# An antibody Fv against a bacterial HNH endonuclease

Our target was a bacterial HNH endonuclease, possibly one domain of a larger protein. The site combined strands bearing lysines and a tryptophan, a loop rich in hydrophobic side chains, and a helical stretch.

The target: MSKSRSRGSRGDGGSWSEAEKAAVWRKGDIIAGHDPRIWRSDKCGSKIKWDQYGTLGIYGWEIDHIKPVSRGGGDELSNLQPLHWSNNRSKGDDYPHWRCAS

The starting antibody Fv: VH: QVQLQQSGPRLVRPSQTLSLTCAISGDSVSSSNVLWSWIRQSPSRGLEWLGRTNYEDDWDNDYAVSVKSRITVNPDTSRNQFTLQLNSVTPEDTALYYCARINTYNRRHGKYYTDYWGQGTLVTVSS VL: QSALTQPASVSGSPGQSITISCTGTSSDISKRSIINWYQQHPDKAPKVLLYEDSKRASGVSSRFSGSKSGNTASLTISGLQAEDQADYHCSSIAPRPYLVFGGGTKLTVL

In silico complex, binder last:
């Protein structure tokens, strides 16, 4: 039985805890001259803002499974990264090669 | 309500810098969840977004790839305005230039659209 | 930057319905893109008609409707009126808050 899940959710479709969000956030690249509690950069170089988690805001971001759930990826921190929502949409279920949105 | 008033020269010679100013009333250039943008319009290319400045706890900018090497958009909080500088213009930069506000609030679903436009300034680049 | 493709012109008679298309690549138009439509009368700035693909801006008649399927967005104007004669522009905010416009469509009401 296949289960439909929202992009950016846990493997079972559940929500991430605040502690899990913070741990994934810390995997984002630090931007020189910016407060790393507020600002990070994703793997594509896109700015993300902490308080825009789960939004389509200009700096909105989601938790991404590096190896997608559809390909058997799990919820361990080593398989998670913060991505700007547009980059996450561009990635989709592509693995191991995928393209940034631009 | 919000009004955007443009000013600047209407004729610029090739290789010079095009400079336009957009004065804001009814809002602040440092308001969150908005992008202060420049958009131009020509018969050959239609509407073309050029770039923006915005404030979200810090100032940020983004520019269209086509002009990225030549463009600067700066806020001026003391005068409540923002500017366009486009360097090294050619006749292909001849266009009707608009300043505009793009709303970006979308916590649940976006109202990502341009809701206020300046009056437009037709700039001719000619020797 | 990618251009969105619109027909250069369309025409219709008062009372008819017309549809203006806006086609892009999958990176320009997708299920997750935000597509807006603007109306522009001669010598005036554009004014938003539809946002988020199909939502009408304040004060916009229900005669204007929008849809998006695959890589194509559509604006439909029913019950054409003379004042609908204008240019119509689509825009896409994808893959980022990067704004891309279509080439524009001149609507003539005959």

Every structure and outcome here was computed, reflecting a model's reading of the interface rather than a measurement. Numbering runs sequentially along each chain. I will label antibody residues heavy or light; all others belong to the target. Each trial modified the baseline, the best design up to that point.

## Around Tyr59 and Arg89

Trial 1 made heavy R52Y, replacing a CDR-H2 arginine that only grazed Ile58 and Tyr59. Computed binding went down sharply, and the antibody could not be placed reliably. Such faint contacts don't explain the loss; perhaps the arginine supported its own loop.

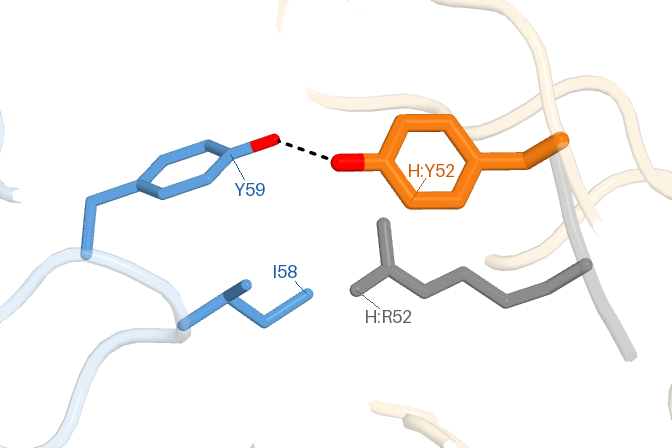
Heavy R52Y near Ile58 and Tyr59, with the old side chain gray, the new one orange and target residues blue. In every panel, a dashed line is a polar contact in that particular model; the text counts only contacts that most of the models share.

In trial 2, light R32Y replaced an arginine that lay against Arg89, despite their like charges, and hydrogen-bonded to it through the backbone. The substitution was predicted to be neutral, and the baseline stayed. Tyrosine kept both contacts without the repulsion, but light Pro97 left Ile58, possibly cancelling any benefit.

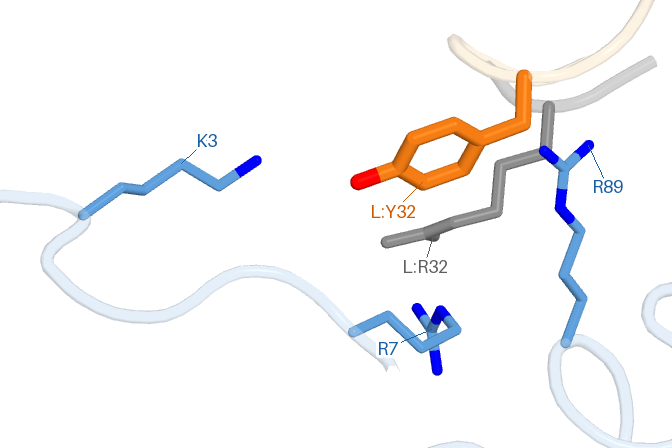
Light R32Y with target Lys3, Arg7 and Arg89.

Trial 3 combined heavy E56R + R107G. The glutamate had rested on Lys49 and Tyr59, while the arginine brushed Thr55. This pair came out far behind in the prediction, with no dependable pose. A positive charge facing Lys49 was a plausible cause, though glycine may also have loosened CDR-H3.

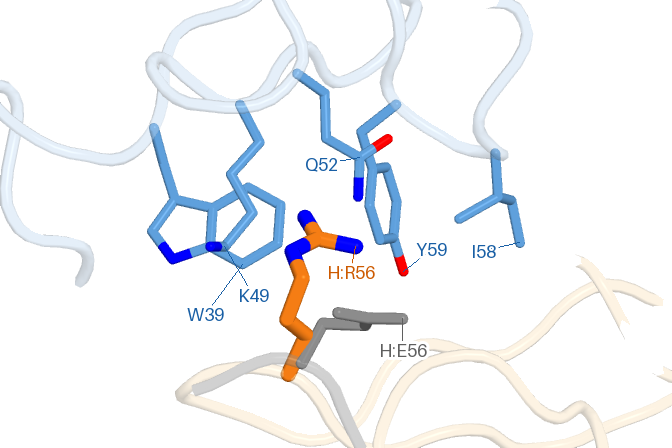
Heavy E56R, overlaid on the baseline pose, near Trp39, Lys49 and Tyr59.

Trial 4 brought heavy L35H + heavy D60W + light P95E. The leucine had touched Ile58, the aspartate had a salt bridge to Lys47 and a hydrogen bond to Tyr59, and the proline met Ser86 and Ala101. The set was predicted to diminish binding greatly. No clear complex emerged, perhaps because hydrophobic and charged contacts were disturbed together.

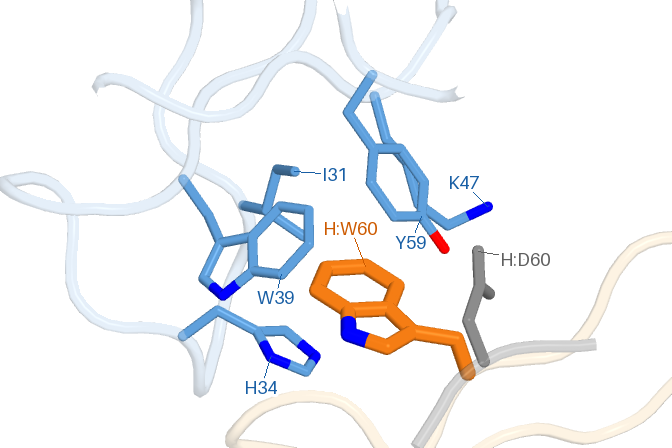
Heavy D60W among target His34, Trp39, Lys47 and Tyr59.

For trial 5, heavy R52S + light R96E removed two arginines, the first skimming Ile58 and Tyr59, the second hydrogen-bonded to the Ser102 backbone. Computed binding fell steeply, leaving the pose uncertain. Glutamate could not donate that bond, although losing heavy Arg52 might have been enough.

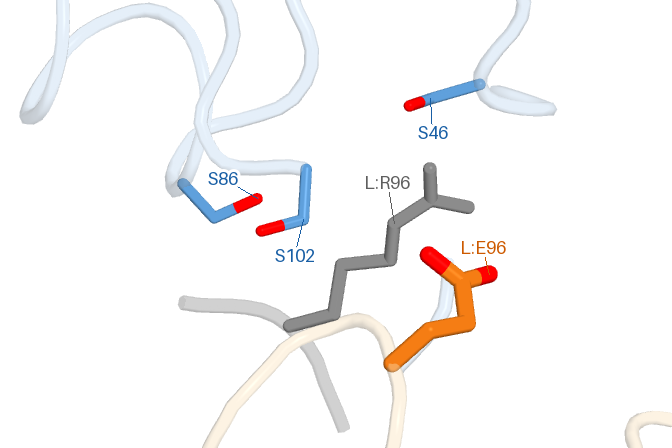
Light R96E, overlaid on the baseline pose, near Ser46, Ser86 and Ser102.

Trial 6, heavy D60P + light S33V + light R96D, changed the partner of Lys47 and Tyr59, a serine at the fringe of Arg89, and the partner of Ser102. It was predicted to be strongly deleterious, with no trustworthy placement. Besides removing a charge pair, proline may have strained CDR-H2.

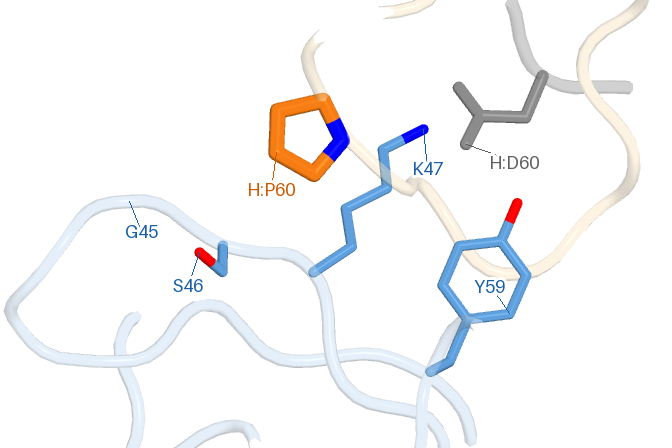
Heavy D60P, overlaid on the baseline pose, beside Lys47 and Tyr59.

In trial 7, heavy N54V + D60Q replaced both residues that hydrogen-bonded to Tyr59. The variant landed far behind in the prediction, its position unresolved. Valine's side chain cannot hydrogen-bond and glutamine cannot form a salt bridge with Lys47, so this polar network probably weakened.

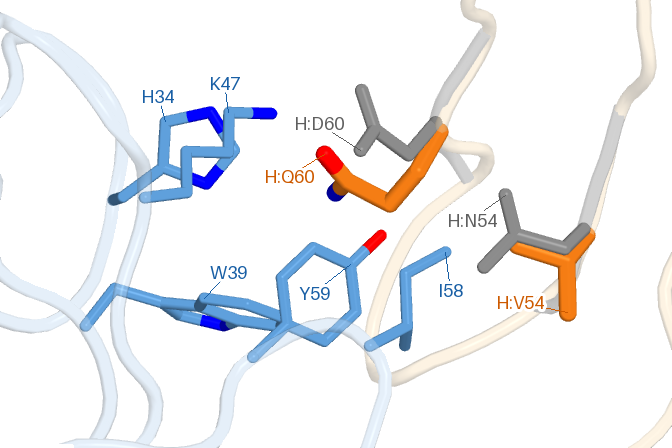
Heavy N54V + D60Q, overlaid on the baseline pose, near Lys47, Ile58 and Tyr59.

## The loop from Leu56 to Tyr59

Trial 8 paired heavy N54H + light P97N, at residues that had bonded to Tyr59 and leaned on Ile58, respectively. Computed binding went down. Histidine settled against Ile58 and Tyr59 without the hydrogen bond, the new asparagine found no steady partner, and heavy Tyr112 lost its bond to Leu56. Those losses apparently outweighed a new salt bridge from heavy Glu56 to Lys49.

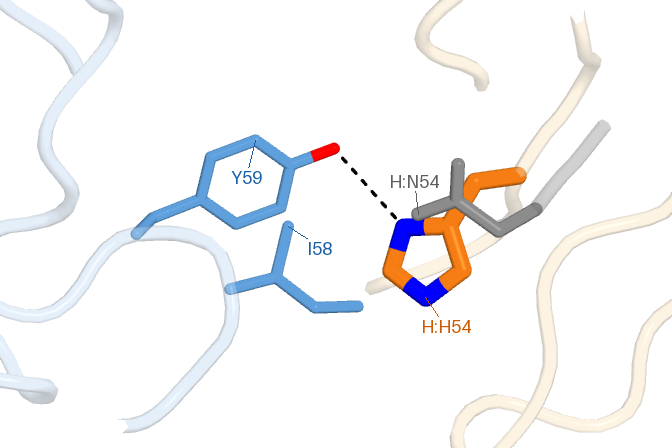
Heavy N54H beside target Ile58 and Tyr59.

Trial 9 was heavy Y112I + light R96N + light P97H. The tyrosine had bonded to the Leu56 and Ile58 backbones, the arginine to Ser102, and the proline had touched Ile58. Predicted binding hardly moved, so the baseline remained. Isoleucine now met Leu56, histidine met Ile58, and light Ile34 reached Trp85, while asparagine merely brushed Ser46 and Lys47. Added packing may have offset the missing hydrogen bonds.

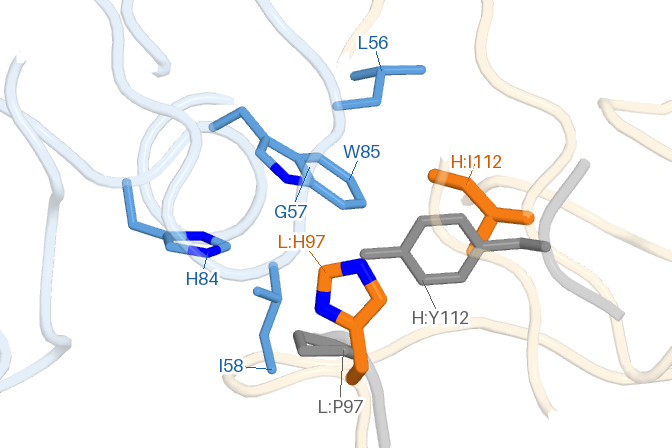
Heavy Y112I + light P97H with target Leu56, Ile58, His84 and Trp85.

In trial 10, heavy L35K + D57E + N106L altered a contact with Ile58, a salt bridge to Lys49 and a glancing touch on Leu56. Computed binding dropped heavily, and no credible pose remained. Putting a charged lysine against hydrophobic Ile58 was one likely cost.

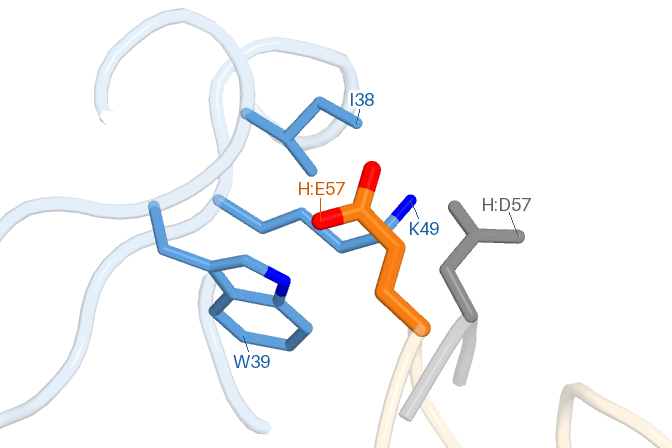
Heavy D57E, overlaid on the baseline pose, near Ile38, Trp39 and Lys49.

## Around Trp39 and His84

Trial 11 made heavy D58F, where the aspartate had scarcely reached His34 and Trp39. It came out ahead in the prediction and became the baseline. Phenylalanine nestled against His34, Trp39, Lys47 and Tyr59, suggesting that this largely aromatic patch suited a nonpolar ring. The pose also shifted: heavy Glu56 took over the Lys49 salt bridge, while heavy Asp57 moved away from the like-charged Asp51 and bonded to Trp39.

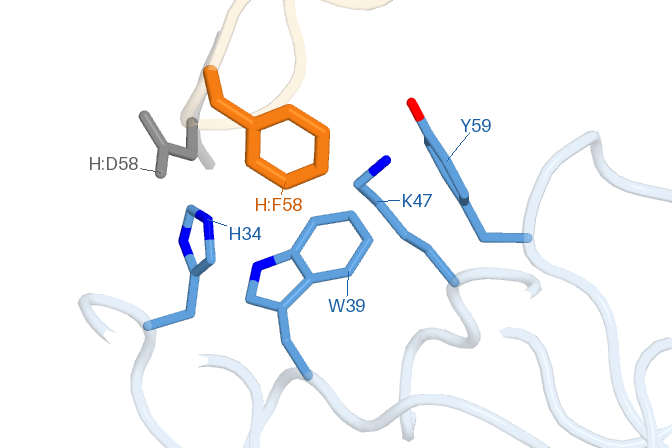
Heavy D58F among target His34, Trp39, Lys47 and Tyr59.

Trial 12, heavy F58Y, added a hydroxyl to the ring occupying that patch. This was predicted to diminish binding, so phenylalanine stayed. Tyrosine kept His34, Trp39 and Lys47 but lost Tyr59, although heavy Asp57 regained its salt bridge. The hydroxyl may have kept the ring from seating as well.

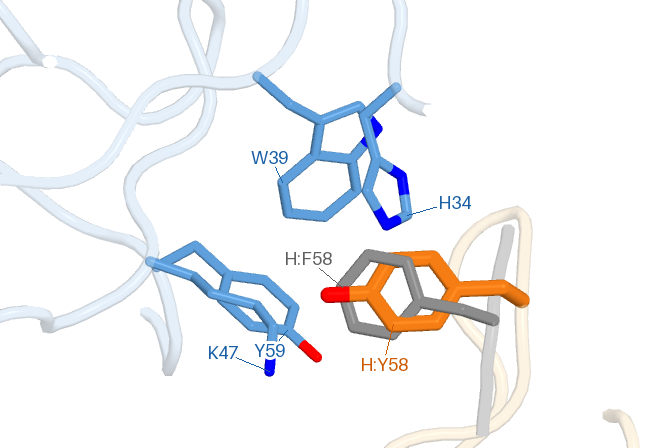
Heavy F58Y with target His34, Trp39, Lys47 and Tyr59.

In trial 13, light P97I replaced a proline that by then had no consistent target contact. The prediction came out level, and proline was retained. Isoleucine reached Ile58, His84 and Trp85, so extra contacts alone did not account for the outcome.

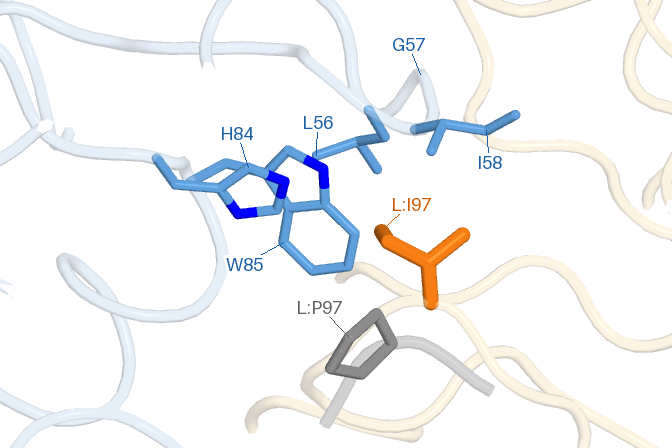
Light P97I near target Ile58, His84 and Trp85.

Trial 14 combined heavy N54I + E56W + R107A. The asparagine had bonded to Tyr59, the glutamate had bridged to Lys49 while touching Trp39 and Tyr59, and the arginine had skirted Asp51, Gln52 and Thr55. Computed binding declined. Tryptophan covered Trp39, Ile58 and Tyr59, and alanine made a backbone hydrogen bond with Gly57, but isoleucine made little contact. The gains seemingly could not repay the lost polar interactions.

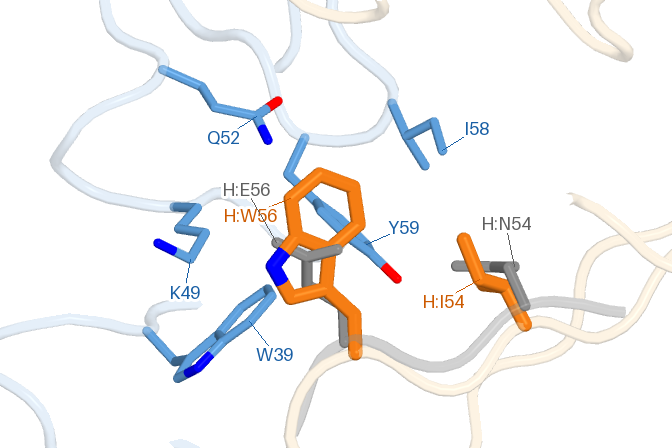
Heavy N54I + E56W near target Trp39, Lys49, Ile58 and Tyr59.

## Toward Trp85 and Arg89

Trial 15 introduced heavy D57W + heavy D60H + light R32H. The first aspartate had engaged Trp39, the second Lys47 and Tyr59, and the arginine had paired with Glu62. The combination was predicted to be severely deleterious and gave no settled pose. Removing salt-bridge partners from both chains probably contributed.

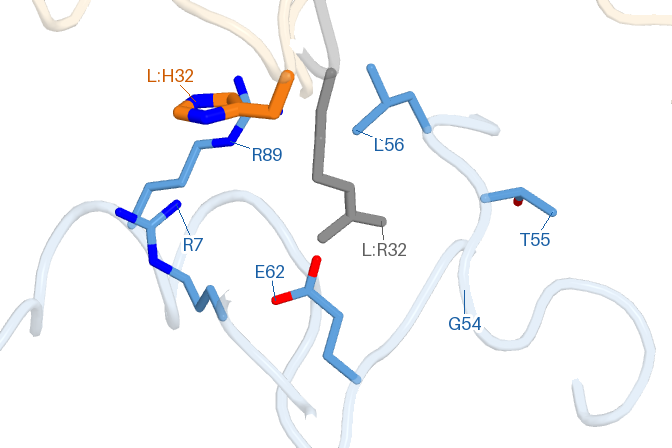
Light R32H, overlaid on the baseline pose, near Arg7, Glu62 and Arg89.

Trial 16 made heavy R107N + heavy Y112W + light I34M. The tyrosine had rested on Gly57; the arginine had only grazed Asp51, Gln52 and Thr55, and the isoleucine Leu56. Computed binding went up, and all three substitutions entered the baseline. In a shifted pose, tryptophan bonded to the Leu56 backbone and lay against Ile58 and Trp85, while asparagine and methionine stayed peripheral. Heavy Asp57 regained Lys49 and heavy Thr104 met Ile58, though light Arg32 lost Glu62. Tryptophan's broad ring and hydrogen-bond donor offered a plausible explanation, but it was never tested alone.

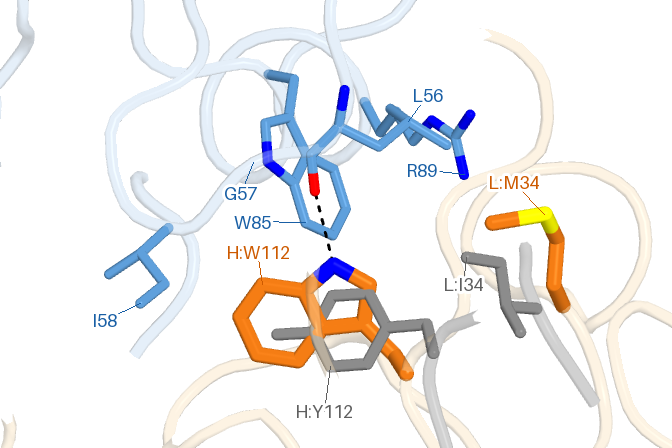
Heavy Y112W + light I34M near Leu56, Ile58, Trp85 and Arg89, with the old binder overlaid on the new pose.

Trial 17 was heavy E56Y + light K31R + light R96N. The glutamate had bridged to Lys49 beside Trp39 and Tyr59, the lysine had brushed Arg7 and Arg89, and the arginine had bonded to Ser46. The variant fell behind in the prediction. Tyrosine kept the packing without the charge, the new arginine had no lasting contact, and asparagine bonded to the Ala101 backbone. As the pose moved, both Lys49 salt bridges disappeared and heavy Trp112 left Trp85, which likely explained the decline.

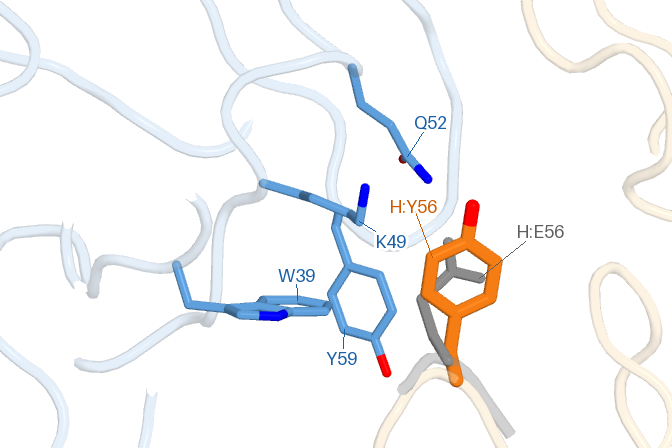
Heavy E56Y with target Trp39, Lys49, Gln52 and Tyr59.

In trial 18, light M34I + Y98R changed a methionine that faintly touched Leu56 and Arg89, and a tyrosine with no stable target partner. The pair was predicted to boost binding and was kept. The restored isoleucine pressed against Trp85 and Arg89, and arginine bonded to the Ser102 backbone. Nearby, light Pro95 reached Ser90, and the light Arg96 backbone bonded to Ser46 and Ser86. Either substitution, or both, may have seated the light chain more closely.

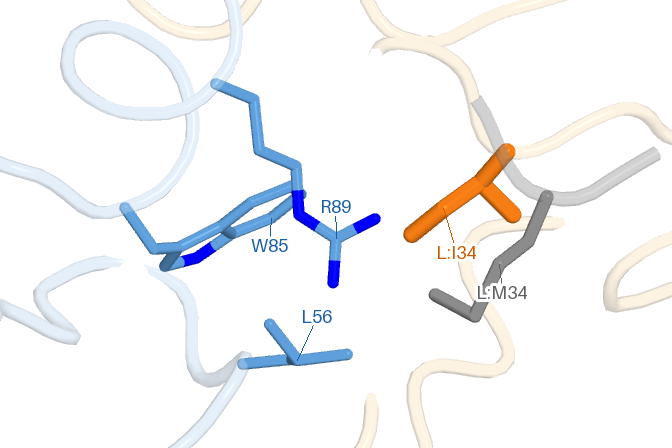
Light M34I beside target Leu56, Trp85 and Arg89.

## The whole interface

The best design carried heavy D58F + heavy R107N + heavy Y112W + light Y98R. It came out far ahead of the start in the prediction, with a confidently modelled interface.

Its sequence: VH: QVQLQQSGPRLVRPSQTLSLTCAISGDSVSSSNVLWSWIRQSPSRGLEWLGRTNYEDFWDNDYAVSVKSRITVNPDTSRNQFTLQLNSVTPEDTALYYCARINTYNNRHGKWYTDYWGQGTLVTVSS VL: QSALTQPASVSGSPGQSITISCTGTSSDISKRSIINWYQQHPDKAPKVLLYEDSKRASGVSSRFSGSKSGNTASLTISGLQAEDQADYHCSSIAPRPRLVFGGGTKLTVL

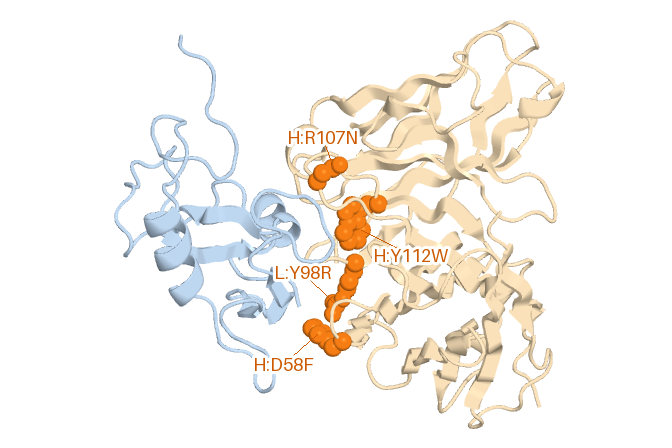
The final complex, with the target pale blue, the binder pale orange and side chains differing from the start as orange spheres.

So what did this target want? The predictions favored phenylalanine at heavy 58, against His34 and Trp39, over either aspartate or tyrosine. Around it they favored polar partners: acids at heavy 56 and 57 for Lys49, aspartate at heavy 60 for Lys47 and Tyr59, and asparagine at heavy 54 for Tyr59. Over Ile58 and Trp85 they favored hydrophobic cover from heavy Leu35, heavy Trp112 and light Ile34, with light Arg98 reaching the Ser102 backbone. Apart from heavy 58, these preferences rested on combined substitutions.

The predictions argued against replacing heavy Arg52, however minor its contacts looked. They also disfavored combinations that removed the acids facing the lysines, made heavy 35 polar, or put an acid at light 96. Light 32 and 97 were more forgiving, accepting tyrosine and isoleucine, respectively, with little change in computed binding.